The target was a MerR family transcriptional regulator from Nocardiaceae, and the sequence used may be only one domain of it. Proteins of this family typically bind DNA and switch genes on or off. The binder was a nanobody, a single antibody domain that meets its target mainly through three loops, CDR1, CDR2 and CDR3. Both chains are numbered sequentially from the first residue shown.

Target sequence: MAQVALCGSSVVAERFGVSRETVRRWALTGVLVPVVTTPGGHRRYSVADVDALASREDSSHESGDLGC

Starting nanobody: QVQLQESGGGLVQPGGSLRLSCAASGLISSIIAMSWYRQAPGKERELVATTNYVVDKTQYADSVKGRFTISRDNAKNTVSLQMNSLKPEDTAVYYCNLVQRRGGEYVHYWGQGTQVTVSS

Predicted structure:
């Protein structure tokens, strides 16, 4: 059985230093796609997806190694 | 500045199909996602479909799953929405949205919308 490491909105919020409401807005606008919503209504996110989005924080550097 | 141009809307009978396209142009660098939203008269705008560029995942509203398919052409910065088995309740203005990372923020860009009308 394939395994996907999952985390909840609080873990994502702590990871990025944002509110859980910001994480909710990311889910509702496509910035971070939830893997599943539990019967209690809680969204779960792939840790790999969260890591990928976090890596984009570093790529927001507007200048650099690509040169002009 | 990013500009989005939707096309492909129109009038179609129930059970019919339409294909919407959205072409993005301008200062495009770090796309996070492209999405389709819709808004029917008197209702709130709702997410219909999204394609995430960071992890190559798609998301659909429950009401359109199995009927609508989002696809993209990265070479042209174009996203399409294939709409099959259309119902009167799909009648709405459909908006394209692009979100990209600019200066440490997620910035959303919207098109002008294209009307889809499903009626006999």
């Amino acid at each position: 059985m394939a395994q996907v490491a999952l985390c909840g909105s609080s873990v994502v919020a702590e990871r990025f230093g944002v509110s859980r409401e910001t994480v909710r807005r990311w889910a509702l606008t496509g910035v971070l796609v939830p893997v599943v919503t539990t019967p209690g209504g809680h969204r779960r996110y792939s840790v790999a997806d969260v890591d990928a989005l976090a890596s984009r924080e570093d790529s927001s550097h507007e200048s650099g190694d690509l040169g002009c | 500045q990013v500009q989005l141009q939707e096309s492909g809307g129109g009038l179609v009978q129930p059970g019919g199909s339409l294909r919407l396209s959205c072409a993005a142009s301008g200062l495009i660098s770090s796309i996070i996602a492209m999405s389709w939203y819709r808004q029917a008269p008197g209702k709130e705008r709702e997410l219909v479909a999204t394609t995430n560029y960071v992890v190559d995942k798609t998301q659909y509203a429950d009401s359109v799953k199995g009927r609508f398919t989002i696809s993209r052409d990265n070479a042209k910065n174009t996203v399409s929405l294939q709409m099959n088995s259309l119902k009167p309740e799909d009648t709405a203005v459909y908006y394209c949205n692009l979100v990209q990372r600019r200066g440490g923020e997620y910035v959303h860009y919207w098109g002008q919308g294209t009307q889809v009308t499903v009626s006999s």

The chemical problem was a mixed surface. The target offered a greasy patch formed by W26 at the end of a helix, V31 and V33 in the loop after it, and L53 on a neighbouring helix. Charged groups surrounded this patch: D49 on one side, and R56, E57 and D58 in a loop on the other. Exposed backbone at G30, V31 and the stretch from L53 to S59 added hydrogen-bonding groups. A binder therefore had to bury nonpolar surface while giving the charges and the backbone suitable partners.

In the starting model, I32, V99 and Y106 of the nanobody covered V31, K57 formed a salt bridge with D49, R101 formed one with E57, and N52 hydrogen-bonded to the backbone of G30 and V31. All structures and binding outcomes described here were calculated, not measured, and would need to be confirmed by experiment.

### Candidate 1: V54P and Y106L

The first candidate joined V54P in CDR2 to Y106L in CDR3, and it was predicted to bind far more weakly than the starting design, which remained the incumbent. V54 had packed against A52, L53 and R56 of the target, and Y106 against W26 and V31. With both substitutions in place, the model no longer settled on a reliable placement. Leucine's lack of an aromatic ring beside W26 may have contributed, but the pair was not separated.

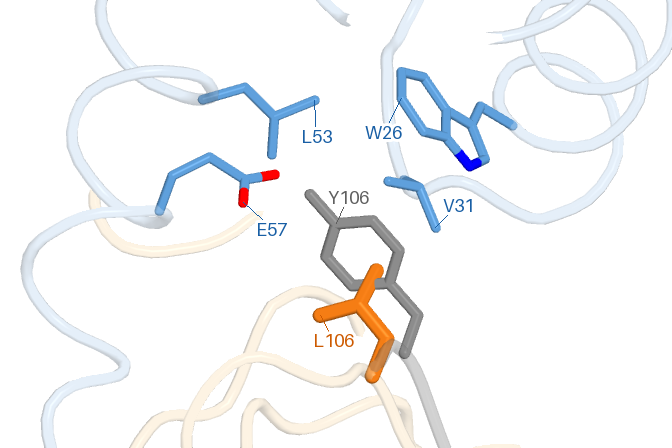
Close-up of Y106L laid onto the earlier design's pose, with the old side chain in gray, the new one in orange and target residues W26, V31, L53 and E57 in blue. Throughout, dashed lines are the polar contacts of just the one model drawn; only those that persist from model to model count as bonds in the text.

### Candidate 2: Y53V and Y106F

Y53V in CDR2 and Y106F in CDR3 were introduced together, and the candidate outperformed the starting design in silico by a clear margin. It became the incumbent, carrying both substitutions forward. F106 kept the contacts with W26 and V31 and added L53, whereas residue 53 only grazed R56 before and after. Elsewhere, S30 exchanged its hydrogen bond to R56 for bonds to the backbone of E57 and S59, and the salt bridge from R101 to E57 disappeared. A ring without a hydroxyl plausibly suited the greasy patch, though Y53V may also have played a part.

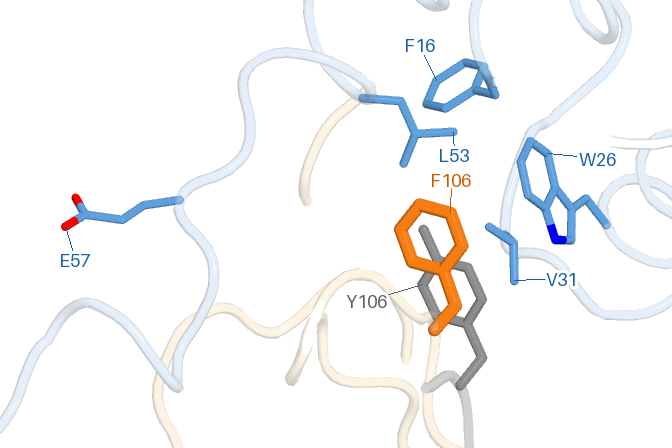
Close-up of Y106F with target residues F16, W26, V31, L53 and E57.

### Candidate 3: G103S and F106L

This candidate paired two CDR3 substitutions, G103S and F106L. Computed binding went down sharply, and the incumbent stood. The backbone of G103 had hydrogen-bonded to D58, while F106 had covered W26, V31 and L53; neither set of contacts could be placed dependably afterwards. Leucine is greasy but not aromatic, so loss of the ring is a reasonable suspect. The share owed to G103S remained unknown.

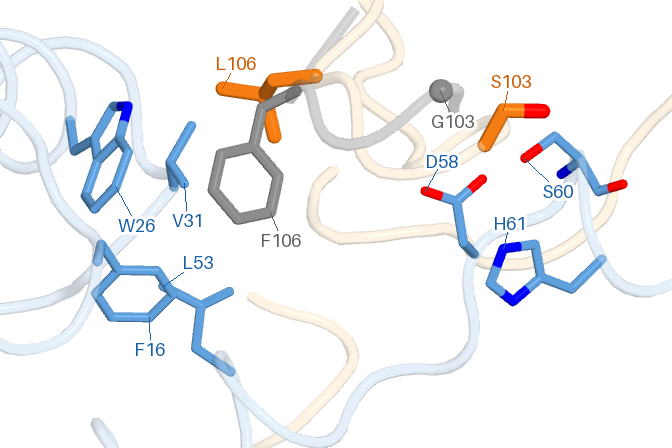
Close-up of F106L and G103S laid onto the earlier design's pose, with target residues F16, W26, V31, L53, D58, S60 and H61.

### Candidate 4: V55R

V55R, a single substitution in CDR2, brought a large predicted loss and was not adopted. V55 had been a compact side chain resting against V33 and D49 of the target. Arginine's positive charge might have been expected to suit D49, yet the model found no dependable pose. The likelier difficulty was size: a long side chain had replaced a small one at a closely packed point.

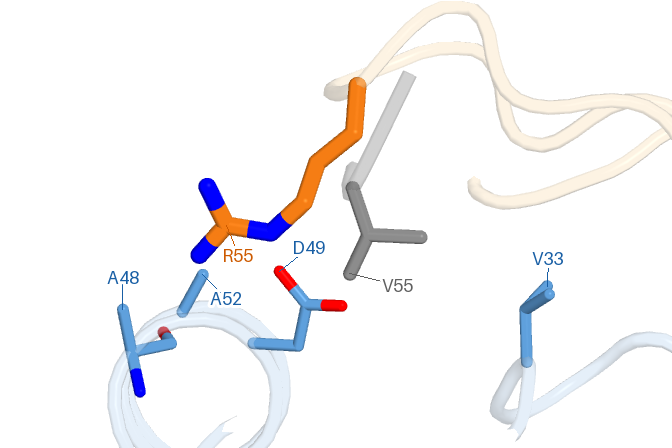
Close-up of V55R laid onto the earlier design's pose, with target residues V33, A48, D49 and A52.

### Candidate 5: S35I and K57I

S35I, at the end of CDR1, was combined with K57I in CDR2, and the candidate was predicted to bind much more weakly than the incumbent, which was retained. S35 had made only marginal contact with T29. K57 had done more, lying against V33 and forming a salt bridge with D49. Isoleucine can offer grease to V33 but no charge to D49, which probably hurt, although S35I was never tested alone. The modelled placement was unreliable.

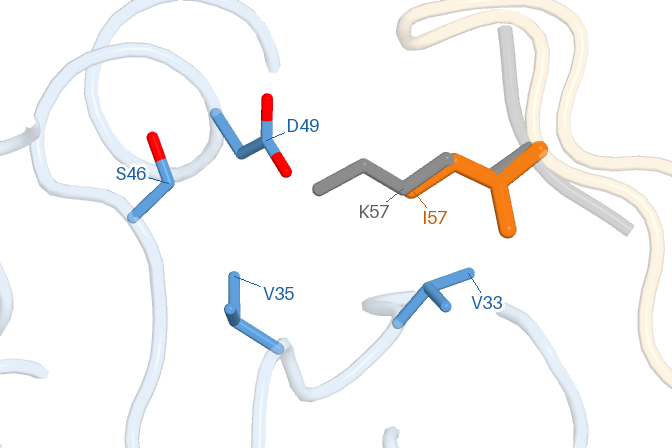
Close-up of K57I laid onto the earlier design's pose, with target residues V33, V35, S46 and D49.

### Candidate 6: V55G

Here V55G was the only substitution, and it underperformed the incumbent in silico by a wide margin. The incumbent kept its valine, which packed on V33 and D49. Glycine has no side chain with which to fill that space, and the prediction no longer gave a trustworthy pose. Lost packing is the simplest inference, perhaps joined by the extra flexibility that glycine gives a loop.

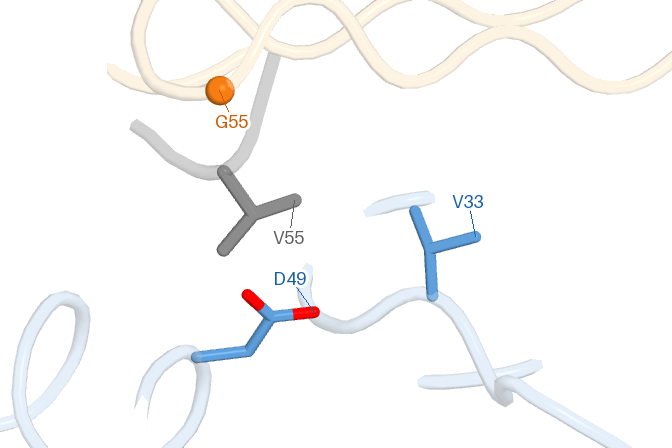
Close-up of V55G laid onto the earlier design's pose, with target residues V33 and D49.

### Candidate 7: R101K

R101K exchanged one positively charged CDR3 residue for another, and the candidate was predicted to bind more tightly, by a clear margin. It became the incumbent, with K101 carried forward. Like R101 before it, K101 hydrogen-bonded through its side chain to the backbone of L53, A54 and R56, packed on R56 and D58, and used its own backbone to bond with S59. Since the listed contacts were identical, they do not explain the gain.

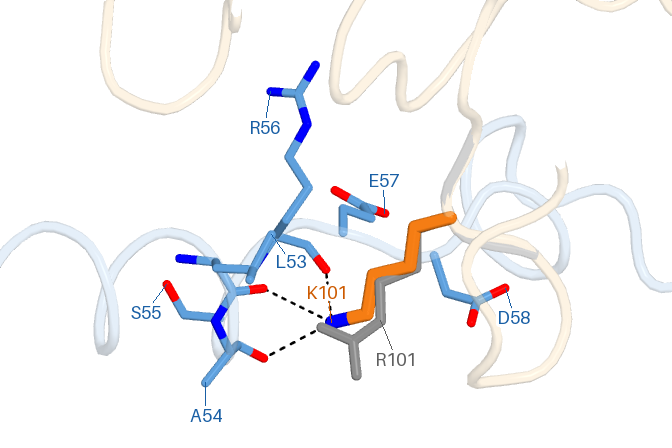
Close-up of R101K with target residues L53, A54, S55, R56, E57 and D58.

### Candidate 8: K57R

K57R, made alone in CDR2, gave a clear predicted loss, so K57 was retained. The new arginine still packed on V33 and kept the salt bridge with D49. Nearby, Q59 gained a hydrogen bond to the backbone of A27, while K101 lost its bond to the backbone of L53. That loss may have outweighed the gain, but the local contacts of residue 57 itself gave no reason for the decline.

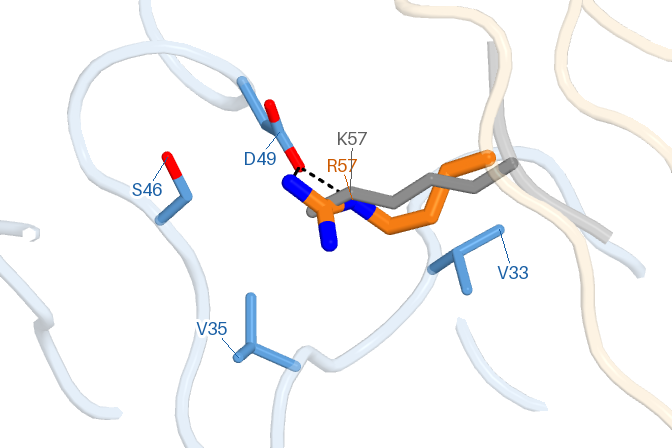
Close-up of K57R with target residues V33, V35, S46 and D49.

### Candidate 9: S29T and K57R

S29T in CDR1 accompanied K57R in this candidate, whose computed binding fell far below that of the incumbent. Neither substitution was kept. S29 had only skimmed S59, and T29 held no lasting contact with the target. R57 preserved the salt bridge with D49 and also packed against it, but N52 lost its packing on V33 and K101 its bond to the backbone of L53. These scattered losses fit a weaker interface without showing which substitution caused them.

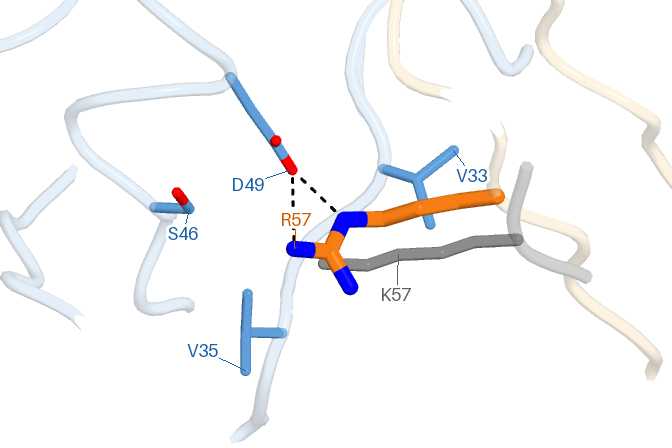
Close-up of K57R with target residues V33, V35, S46 and D49.

### Candidate 10: K57R and R102S

With K57R in CDR2 and R102S in CDR3, the candidate was predicted to bind far more weakly, and the incumbent was unchanged. R57 again reached V33 and D49, and K101 again lost its bond to the backbone of L53. Residue 102 lay at the margin, touching D58 and S59 only lightly as either arginine or serine. K57R alone had cost less, so R102S appeared harmful beside it; removing a positive charge near D58 is a possible reason.

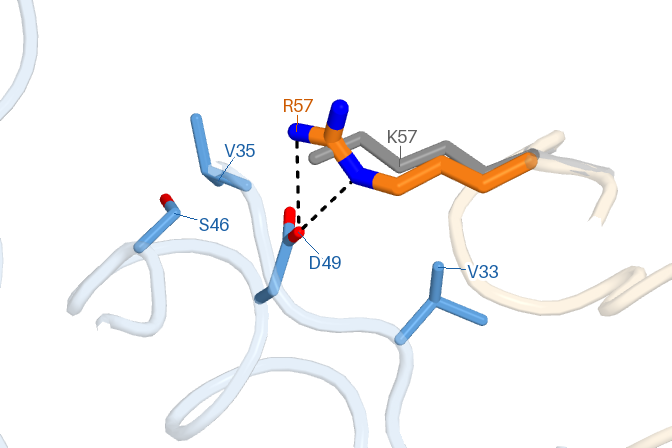
Close-up of K57R with target residues V33, V35, S46 and D49.

### Candidate 11: S29T

S29T was now examined alone, and a clear predicted loss followed, leaving S29 in the incumbent. Serine and threonine both made only slight contact with S59, and no other contact was recorded as changing. Threonine carries an extra methyl group, but nothing in the modelled interface showed why this should matter. The result is best treated as unexplained.

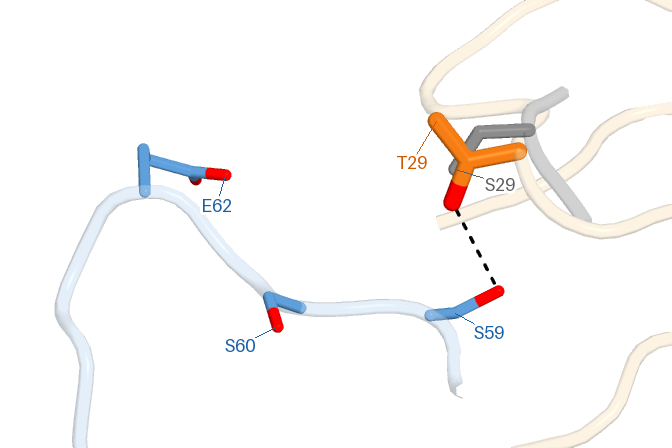
Close-up of S29T with target residues S59, S60 and E62.

### Candidate 12: I32K and G103L

I32K in CDR1 and G103L in CDR3 formed the next candidate, and computed binding dropped heavily. The incumbent kept I32 and G103. I32 had packed on V31, L53 and R56, while the backbone of G103 had bonded to D58; the model could place neither replacement with confidence. A lysine set among greasy residues and next to the positively charged R56 is an unfavourable match, though the effect of G103L could not be separated from it.

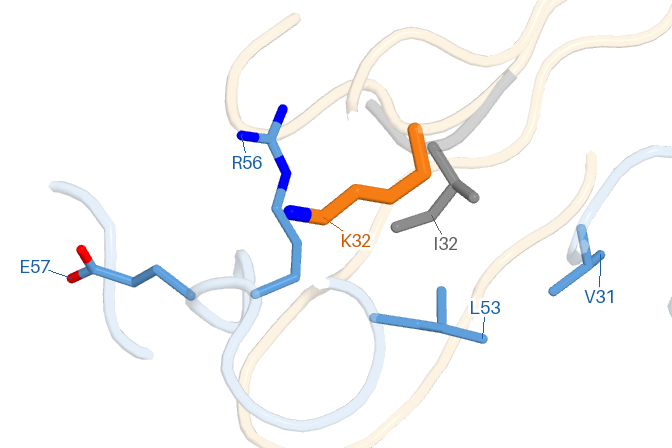
Close-up of I32K laid onto the earlier design's pose, with target residues V31, L53, R56 and E57.

### Candidate 13: K57R and G103R

K57R returned with G103R in CDR3, and the candidate clearly underperformed the incumbent in silico. Neither substitution was adopted. R57 kept its salt bridge with D49, and the backbone of R103 still bonded to D58, as that of G103 had. The changes lay elsewhere: N52 no longer packed on V33, and K101 lost its bonds to the backbone of L53 and A54. Weaker anchoring by K101 could account for the loss, whichever substitution was responsible.

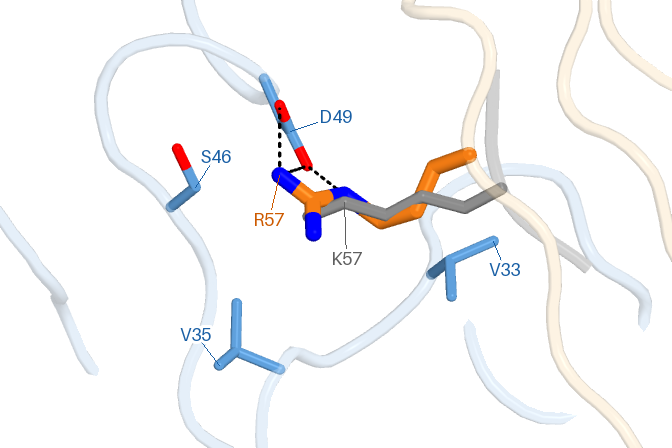
Close-up of K57R with target residues V33, V35, S46 and D49.

### Candidate 14: S30T and V53T

S30T in CDR1 and V53T in CDR2 were tried together, with a large predicted loss, and the incumbent was kept. S30 had hydrogen-bonded to the backbone of E57 and S59; T30 merely brushed R56. Residue 53 made little contact in either form. K101 also lost its bonds to the backbone of L53 and A54 and its packing on R56. The bulkier threonine may have been unable to sit as serine had, but V53T was not ruled out as a contributor.

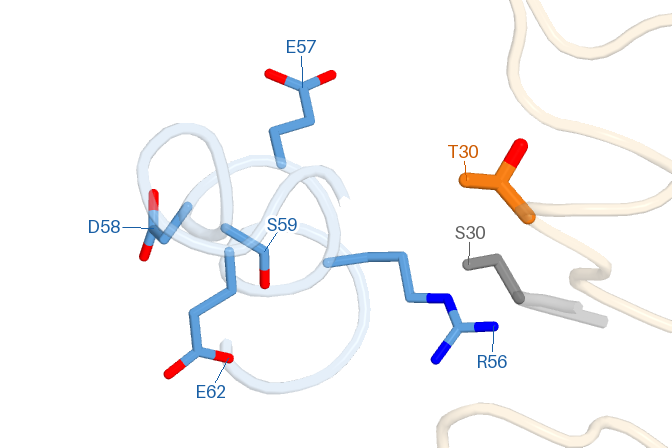
Close-up of S30T with target residues R56, E57, D58, S59 and E62.

### Candidate 15: V55S and K57R

V55S joined K57R in CDR2, and the pair was predicted to bind more tightly than the incumbent, by a clear margin. Both substitutions were carried forward. S55 gave up the contact with V33 but stayed against D49, and R57 retained both V33 and the salt bridge with D49. Q59 gained a bond to the backbone of A27, as with K57R alone, but this time K101 kept its bond to the backbone of L53. Because K57R alone had been a loss, V55S evidently helped in its presence; a small polar side chain plausibly suited the space beside D49.

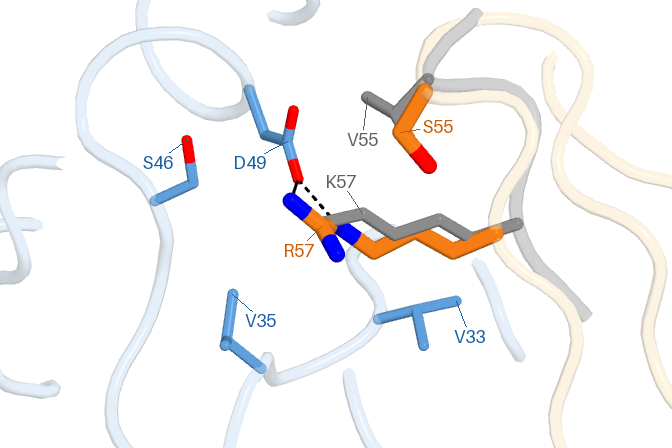
Close-up of K57R and V55S with target residues V33, V35, S46 and D49.

### Candidate 16: I32W and K101H

I32W in CDR1 was combined with K101H in CDR3, and the candidate was predicted to bind far more weakly, leaving the incumbent in place. I32 had filled a site bordered by V31, L53 and R56, and K101 had held the backbone of L53, A54 and R56. No dependable pose emerged for their replacements. Tryptophan is much larger than isoleucine, and histidine is shorter than lysine and usually uncharged, so either could have done the damage.

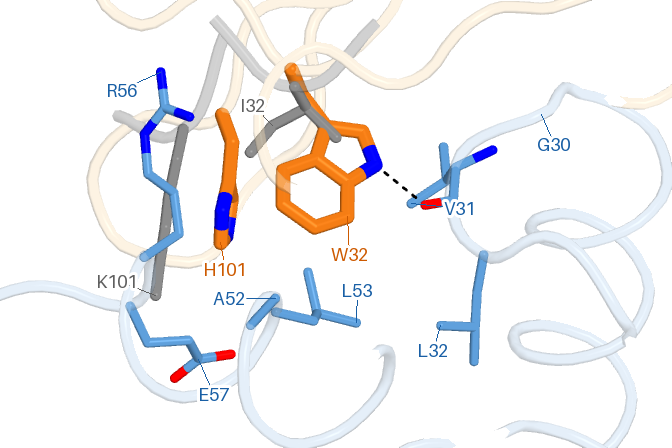
Close-up of K101H and I32W with target residues G30, V31, L32, A52, L53, R56 and E57.

### Candidate 17: R57L and F106I

This candidate placed R57L in CDR2 alongside F106I in CDR3. Computed binding fell steeply, and the incumbent kept R57 and F106. R57 had paired with D49 and packed on V33, while F106 had covered W26, V31 and L53. Leucine could not replace the charge, nor isoleucine the aromatic ring, and the model lost a reliable placement. The two losses could not be weighed separately.

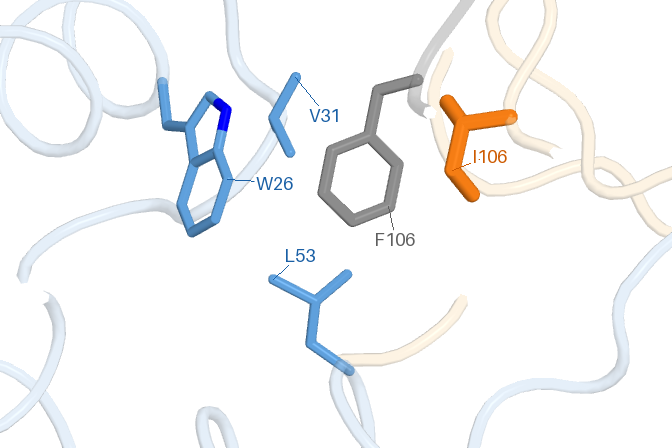
Close-up of F106I laid onto the earlier design's pose, with target residues W26, V31 and L53.

### The final design and what the site favored

The overall best was the candidate with V55S and K57R, which also carried Y53V, Y106F and R101K. Its predicted gain over the starting design was large, and its modelled interface was confident.

Final nanobody: QVQLQESGGGLVQPGGSLRLSCAASGLISSIIAMSWYRQAPGKERELVATTNVVSDRTQYADSVKGRFTISRDNAKNTVSLQMNSLKPEDTAVYYCNLVQKRGGEFVHYWGQGTQVTVSS

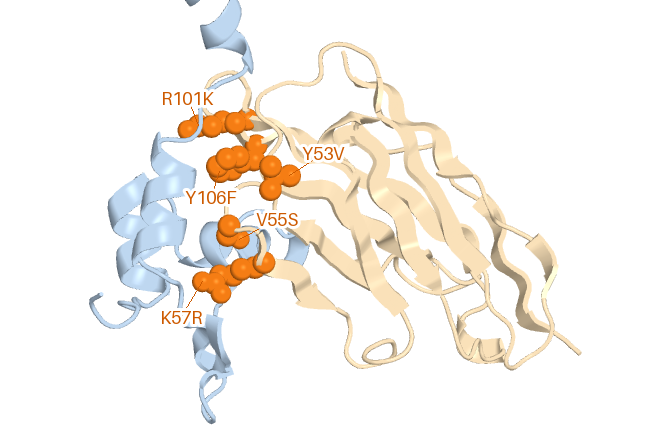
The whole final complex, with the target in pale blue, the binder in pale orange and the side chains that differ from the start shown as orange spheres.

The predictions favored an aromatic, nonpolar side chain at position 106, facing W26, V31 and L53 of the target. Phenylalanine appeared in a gain, while leucine and isoleucine appeared only in large losses, always with a second substitution. Position 32 seemed to want a mid-sized greasy residue; lysine and tryptophan both accompanied large losses, again in pairs.

Position 57 called for a positive charge opposite D49. Arginine was favored over lysine only once V55S was present, and the greasy replacements coincided with large losses. Position 55 called for a small side chain: serine worked beside R57, whereas arginine and glycine each failed alone in the predictions. Position 101 favored lysine, whose side chain reached the backbone of L53, A54 and R56.

Serine was the safer choice at position 30, where it bonded to the backbone of E57 and S59, and at position 29, for reasons the contacts did not reveal. Glycine at 103 was best left alone, since no candidate that replaced it improved, though none tested it singly. Overall, the predictions advised against putting charge into the greasy patch, removing charge opposite D49, or crowding the small site at position 55.